The target was a Roadblock/LC7 domain-containing protein from Xanthomonadales.

Target sequence: MRRAPLLSKTATECANRALLQLGESSPGIQLAVLTSADGFEVACYRAHGAESAAAKVAAMTSSLTALADAISRETGLRNAHNLIIESETGTVVLLSLRQTRQPLSLAIVASKQAILGHLLWAARNAGNALARIVE

Starting minibinder: DDLENFTPEQIIGAFFAALAARHPDLYRALLDALAQTGEPLRITFEFGPRPVVIDIPRTNPRGPRRGRRALRRFIRRYRRFYRRALQ

Computed backbone of the complex, before any changes:
């Protein structure tokens, strides 16, 4: 079975631009990573001066997606779309892009400067833009 | 969102059961961190339009041992809700 490429060169450039816009639109975003179901980075934003490990975040995103699926199977609930983890040190947001032909996830790591309402609006806007790009 | 067999409390119980069973290192790290600092943590799962929110309260006002007891009580409460749903 032949695997299709995840994104064309043009789609990848558009995805990186969408993630850049996300990173600039909400204060405190340190890292935004678009990942495949296999846990590979497809596109990324890293804040200037931020320590980031896009590959590590992509692998974490895959693990968190598997946990959400396990919870769904255990409870009979369907399709966990979003996971939000808030602590005093920061926030992680995971969005599933289920509307794409290829299953992708957006992981966002934000510092404690992030304002959750702004972060979620910006993340949802980026998710919608990404869904149109990666068809 | 069409499967309403579980209350939010039961879903929280399922989360802790699944975390302990499938991701024991993450479960232990979470409990250790929360017991040590007492820091509150909020975990939100969005299943369709309905969010399920897990609020792990500040638990360590007098030291890590009391924090661990409070966390165990918190988690046991929710796992009981889930166990009852399986009966």

Every structure described here, and every gain, loss or lack of change, was estimated by computation rather than measured.

## Step 1: P40A+F45L

P40A+F45L outperformed the starting design in silico and was carried forward. Both mutations lay in the binder's first strand, which paired with a target strand. F45 had rested against the target's I71 and L83; the smaller leucine kept only L83, while binder F47 picked up I71. Near the start of the strand, P40 had leaned on target E88, whereas alanine only grazed E86, S87 and E88. Leucine may have made room for F47, but the credit could not be divided between the mutations.

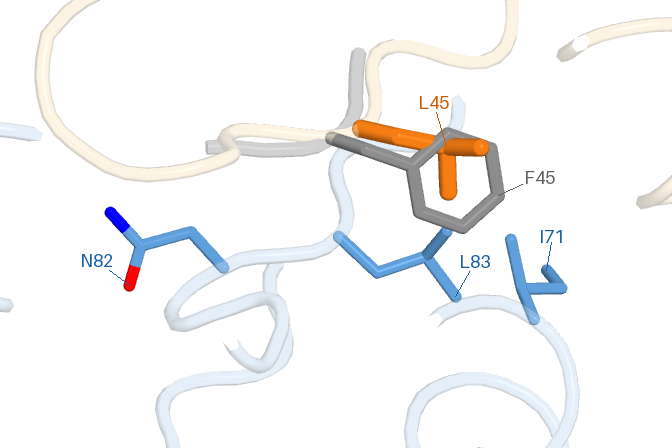
F45L beside target I71, N82 and L83, with the old side chain in gray, the new one in orange and target residues in blue. These views use one predicted model apiece and draw its polar contacts as dashes; the text follows the consensus of the predictions, so the two can differ.

## Step 2: R42K

R42K was predicted to be neutral and was not adopted. Like arginine, lysine lay against target E86 and shared backbone hydrogen bonds with it, and it also formed a salt bridge there. That extra ion pair brought no evident benefit, perhaps because water competes well for charged groups at a protein's surface.

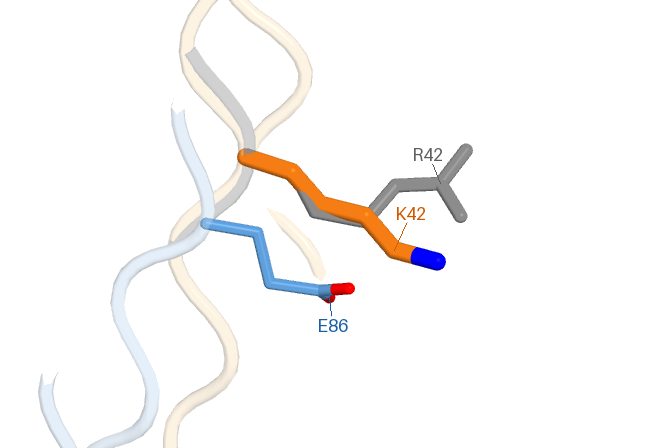
R42K next to target E86.

## Step 3: L41F+F47Q

L41F+F47Q gave a predicted loss against the best design so far. In the binder's first strand, L41 had touched target I85 and S87, but phenylalanine reached only S87. Glutamine at 47 stayed against target L77 and A80 while losing I71. Each mutation thus gave up a hydrophobic partner, and either could have contributed.

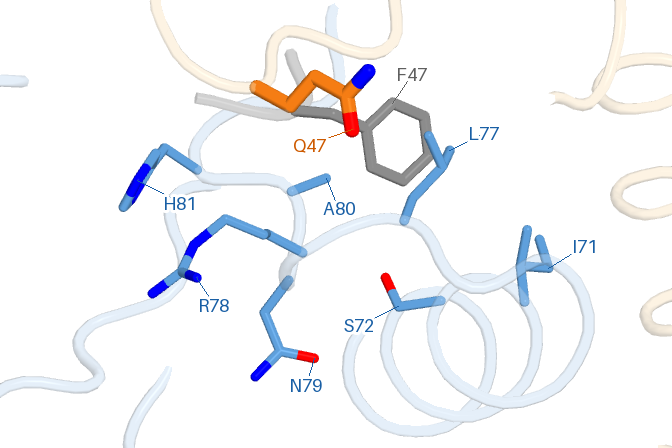
F47Q among target residues including I71, L77 and A80.

## Step 4: F47M+R58M

A large predicted loss followed F47M+R58M, and the binder could no longer be placed reliably on the target. F47 had nestled among target I71, L77 and A80, and R58, in a binder loop, had formed a salt bridge with target E88. Methionine offers neither a rigid ring nor a charge, so both sites may have suffered.

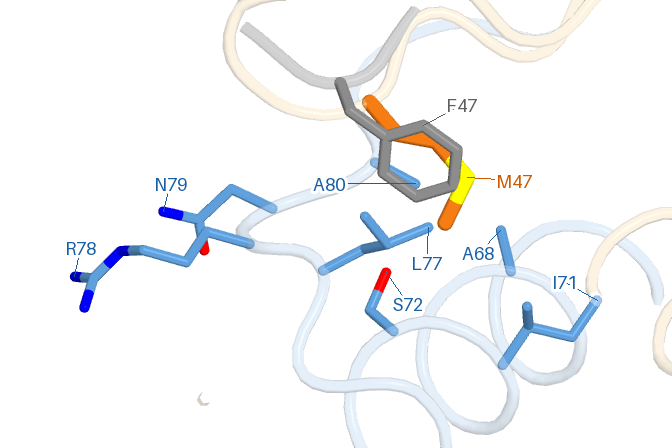
F47M with nearby target residues, including I71, L77 and A80.

## Step 5: F15L+F47Y

F15L+F47Y underperformed the best design so far by a wide margin in silico. Leucine at 15, in the binder's first helix, still met target L67 and I71, but tyrosine at 47 lost I71.

Changes also spread across the interface. Binder F6 left target T75, binder R22 left target A70, and binder H23 lost its hydrogen bond to the backbone of target S63. In exchange, binder L26 and E39 reached target S63 and T89, respectively. This suggested that the binder had shifted, though neither mutation could be singled out.

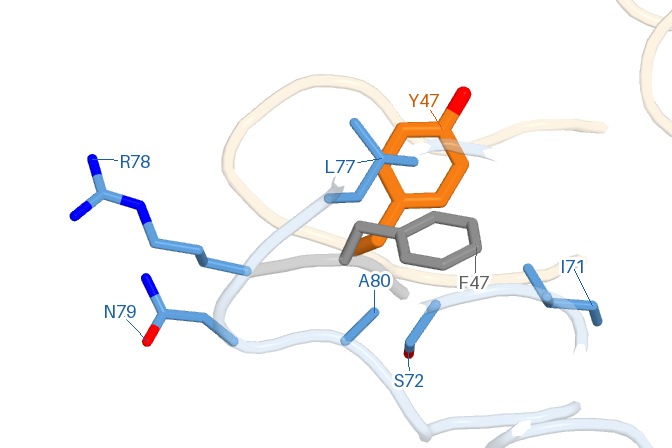
F47Y near target I71, S72 and L77 through A80.

## Step 6: R42Y+I43E

R42Y+I43E was predicted to be strongly deleterious, and no dependable model of the complex emerged. Binder R42 had paired with target E86, while its neighbor I43 lay against target I85. Glutamate at 43 would bring a charge to a hydrophobic contact, a plausible cause that could not be separated from the effect of the tyrosine.

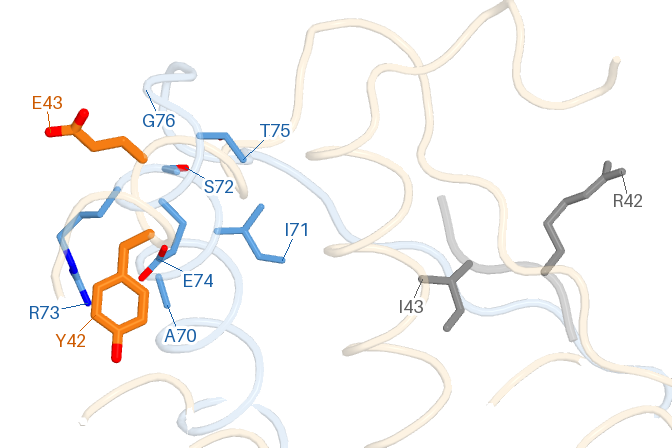
R42Y+I43E laid onto the earlier design's pose, with target residues A70 through G76.

## Step 7: I43V+Y82F

I43V+Y82F produced a predicted loss. The shorter valine still touched target I85, although binder L41 no longer did. In the binder's third helix, Y82 had hydrogen-bonded to target E74; phenylalanine, lacking the hydroxyl, lost that bond and rested against target T75. Binder L26 also gained a contact with target S63. Thinner packing around I85, the missing hydrogen bond, or both might have been responsible.

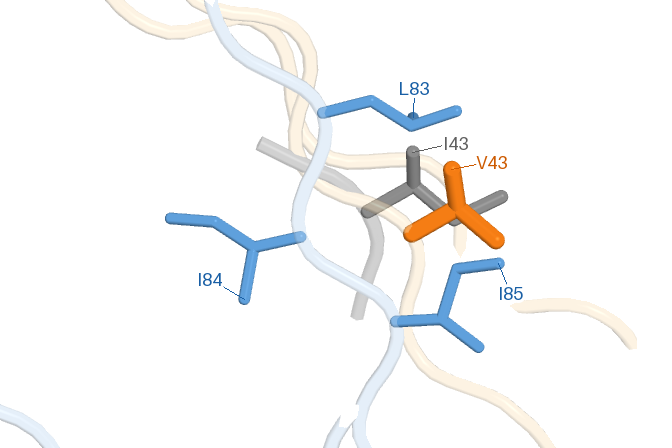
I43V beside target L83, I84 and I85.

## Step 8: L45D+F47Y

With L45D+F47Y, the design fell to a large predicted loss and its position on the target became uncertain. Binder L45 had covered target L83, close to where binder F47 met I71, L77 and A80. Burying aspartate against leucine would mean stripping water from a charge with little in return, and the tyrosine added another polar group nearby. Their separate costs were unknown.

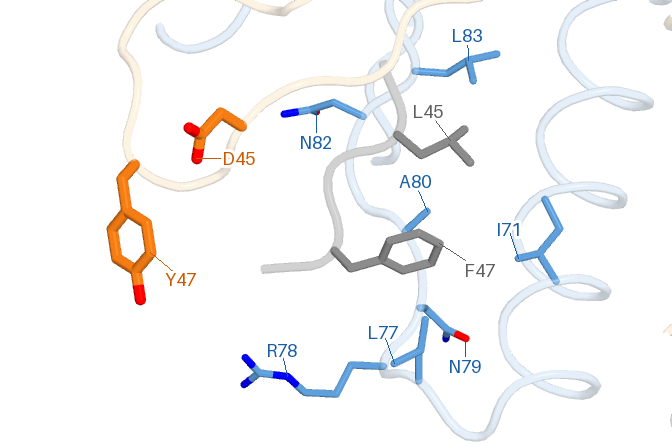
L45D+F47Y laid onto the earlier design's pose, near target I71, L77, A80 and L83.

## Step 9: E4G+E39Q

E4G+E39Q was predicted to be beneficial and became part of the best design so far. Position 4, in the binder's opening loop, had no lasting contact with the target before or after. E39, in the loop leading into the first strand, had held its negative charge close to that of target E88. Glutamine kept the contact, removed the charge and hydrogen-bonded to the E88 backbone. Relief of repulsion was an attractive explanation, although E39Q was not tested alone.

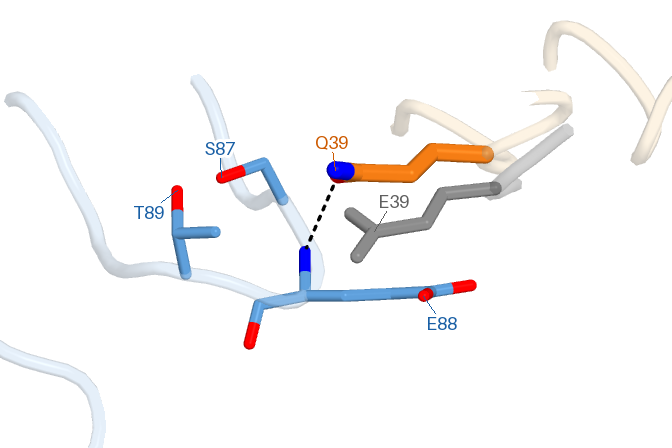
E39Q next to target S87, E88 and T89.

## Step 10: L41F

On its own, L41F underperformed sharply in silico. Phenylalanine touched target I85 and S87 just as leucine had, so the contacts did not explain the result. The ring may have been too bulky to sit comfortably there. This made L41F a credible contributor to the loss in step 3.

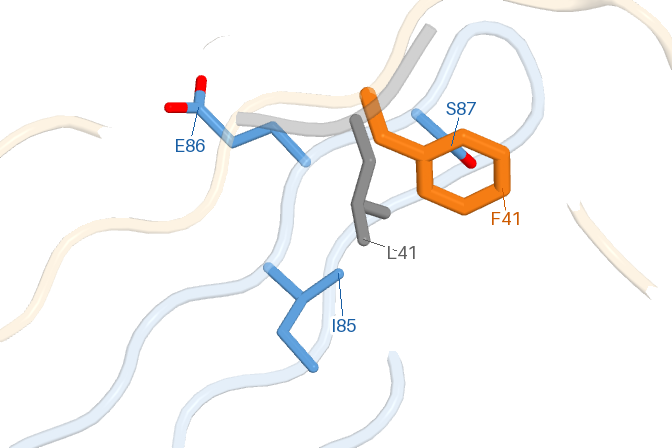
L41F beside target I85, E86 and S87.

## Step 11: H23D+R42Y

H23D+R42Y led to a predicted loss. H23, in the loop after the binder's first helix, had touched target L67; aspartate gave up that contact and hydrogen-bonded to target S63. Tyrosine at 42 preserved the backbone pairing with target E86 but no longer lay against it. Lost packing, or the loss of a positive charge near E86, may have outweighed the new hydrogen bond.

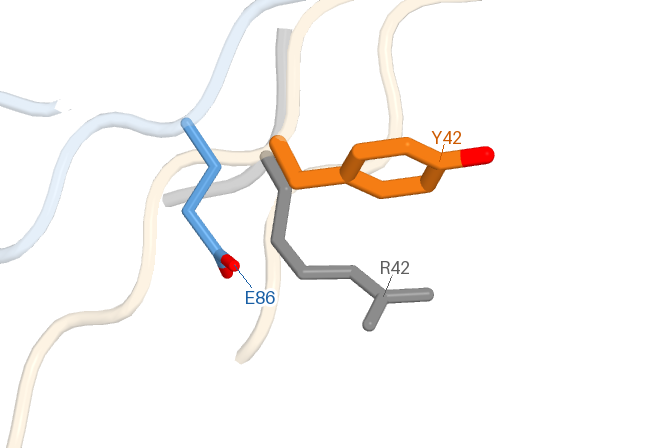
R42Y next to target E86.

## Step 12: F47Y+R58L

F47Y+R58L was predicted to be highly deleterious, leaving no trustworthy arrangement of the two chains. Leucine could not replace the binder's salt bridge from R58 to target E88, and tyrosine brought a hydroxyl to the site lined by target I71, L77 and A80. As in step 4, positions 47 and 58 changed together, so the value of the salt bridge remained unresolved.

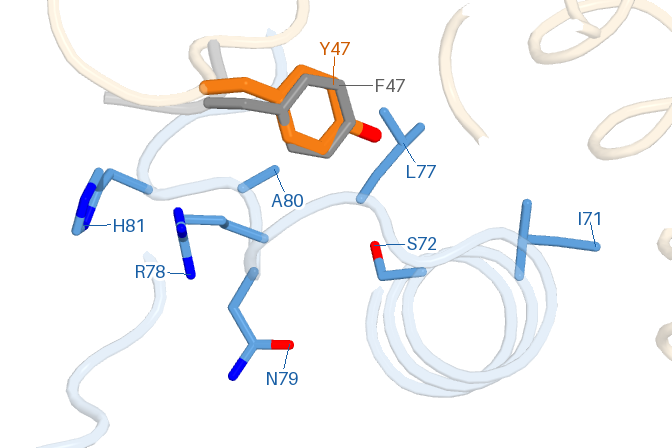
F47Y among target I71, S72 and L77 through H81.

## Step 13: R42H+F47Y

R42H+F47Y underperformed the best design so far in silico. Histidine kept the backbone pairing with target E86 but, like tyrosine before it, lost the packing contact that arginine and lysine had made. A long, flexible, positive side chain seemed better suited to that glutamate. However, binder Y47 again touched target L77 and A80 without reaching I71, which offered another explanation.

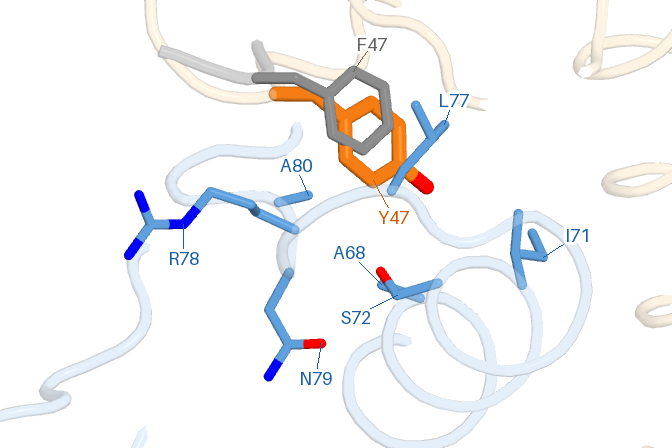
F47Y with surrounding target residues, including A68, I71, L77 and A80.

## Step 14: L19K+E46L

The outcome of L19K+E46L was a large predicted loss, with no binding arrangement modelled convincingly. L19, in the binder's first helix, had rested on target L67, an unpromising neighbor for lysine's charge. Binder E46 had paired through its backbone with target H81 and N82, and its side chain had hydrogen-bonded to N82, something leucine cannot do. Either mutation might have disturbed the interface.

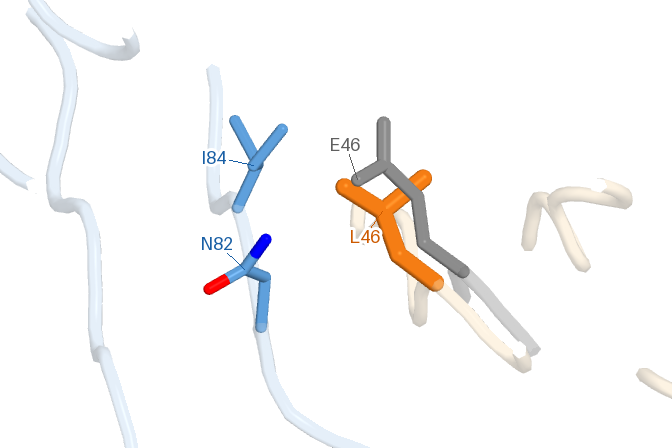
E46L beside target N82 and I84.

## Step 15: L19I+F47W

L19I+F47W fell far behind the best design so far in silico. Isoleucine at 19 maintained the contact with target L67. Tryptophan at 47, despite its size, lost target I71 while keeping L77 and A80, and binder L41 slipped off target I85. The larger ring may have displaced the strand, though isoleucine, which suits helices less well than leucine, could also have played a part.

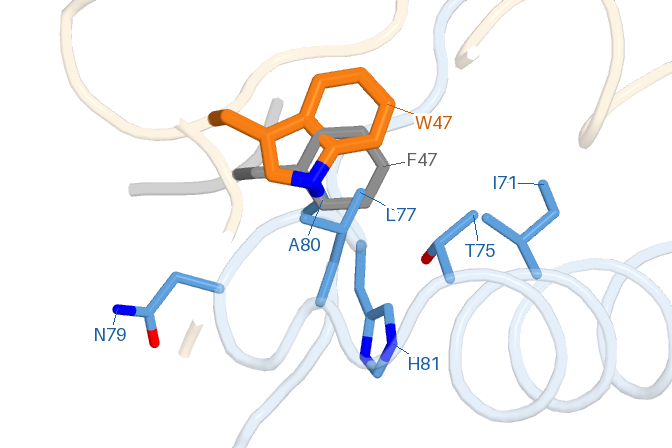
F47W among target residues including I71, T75, L77 and A80.

## Step 16: A18L

A18L delivered a predicted gain and was kept. Alanine, in the binder's first helix, had only brushed target A70 and I71. Leucine settled against both and extended to target E74, while binder H23 lost its contact with target L67. Because this mutation came alone, the gain belonged to it, most likely through filling spare room between the helices with a nonpolar side chain.

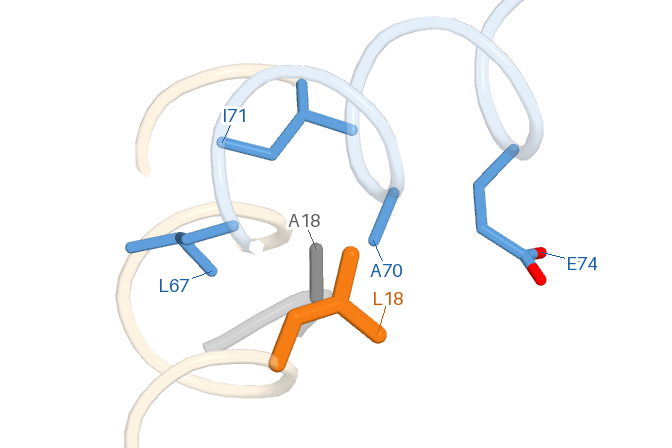
A18L facing target L67, A70, I71 and E74.

## Step 17: D1S+P51R

D1S+P51R outperformed the best design so far in silico, and both mutations were retained. Neither the binder's first residue nor position 51, in its second strand, touched the target consistently before or after. Binder F47 did gain a contact with target R78. The contacts offered no direct explanation, so any effect was presumably indirect, through the binder's shape or charge.

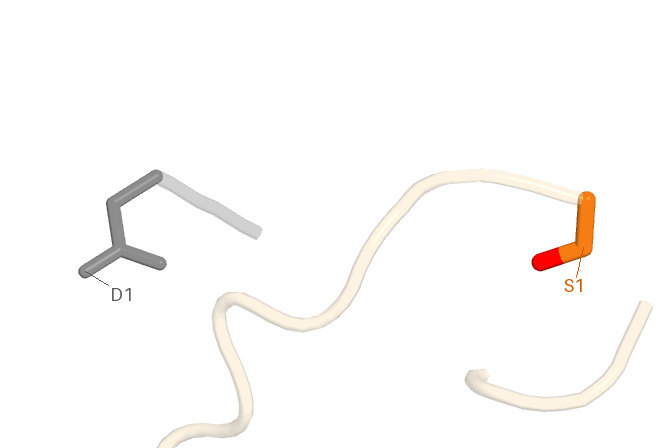
D1S, with the old binder laid onto the new pose and no target residue close enough to be drawn.

## Step 18: E46I+F47Y

E46I+F47Y was predicted to be neutral, leaving the best design so far unchanged. Isoleucine at 46 lost the side-chain hydrogen bonds to target H81 and N82, but preserved the backbone pairing and lay against N82 and I84. Tyrosine at 47 again lost target I71, yet now touched S72 and hydrogen-bonded to the backbone of A68, while keeping L77, R78 and A80.

Binder I43 also reached target L83, and binder G48 extended the backbone pairing to target N79. These additions may have offset the losses. In this setting, neither glutamate at 46 nor phenylalanine at 47 was indispensable.

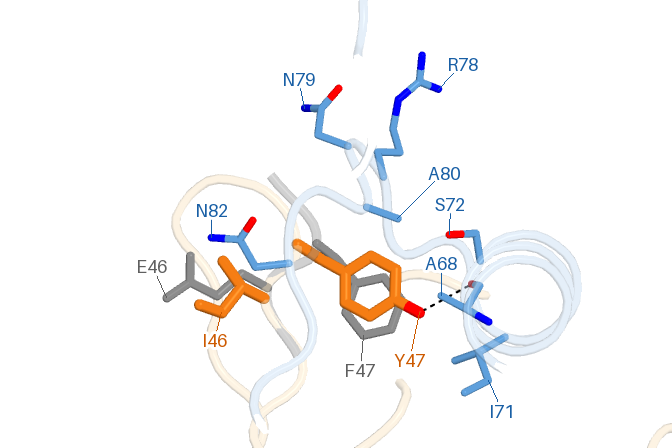
E46I+F47Y near target residues including A68, I71, S72, A80 and N82.

## The final design

The best design overall came from step 17 and carried D1S+E4G+A18L+E39Q+P40A+F45L+P51R. It far outperformed the starting design in silico, and its interface was predicted with confidence.

Final sequence: SDLGNFTPEQIIGAFFALLAARHPDLYRALLDALAQTGQALRITLEFGPRRVVIDIPRTNPRGPRRGRRALRRFIRRYRRFYRRALQ

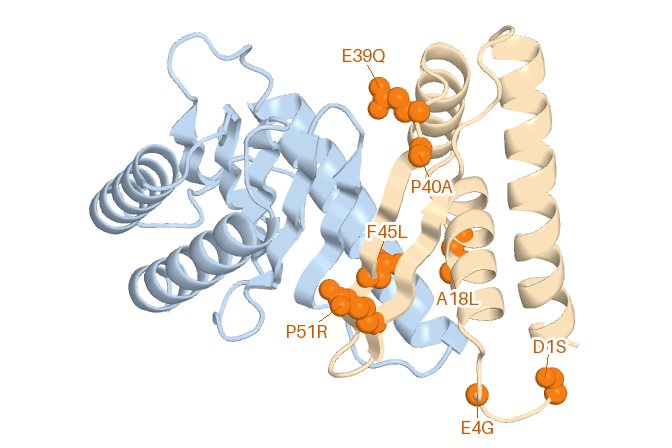
The whole final complex, with the target in pale blue, the binder in pale orange and side chains that differ from the start as orange spheres.

## What the predictions favored

The predictions favored a binder strand paired with the target's H81–E86 stretch through the backbones of binder residues 42, 44 and 46. Between them, aliphatic side chains at 41, 43 and 45 covered target L83 and I85. Phenylalanine at 41 was deleterious by itself, and variants with an acid at 43 or 45 fared very poorly. Arginine and lysine served about equally at 42, opposite target E86.

The target's hydrophobic surface around L67, A70, I71 and L77 was best matched by binder I11, F15, L18, L19 and F47. Leucine in place of alanine at 18 was the only gain traceable to a single mutation. Phenylalanine was the safest choice at 47, although it was never replaced alone and tyrosine was tolerated alongside I46.

Near target E88, the favored design offered neutral Q39 and positive R58, each supported only by paired mutations. Overall, the predictions favored preserving the strand pairing and filling spare nonpolar space, while avoiding an acid beside target E88, extra bulk at binder position 41, and charges against the target's hydrophobic side chains.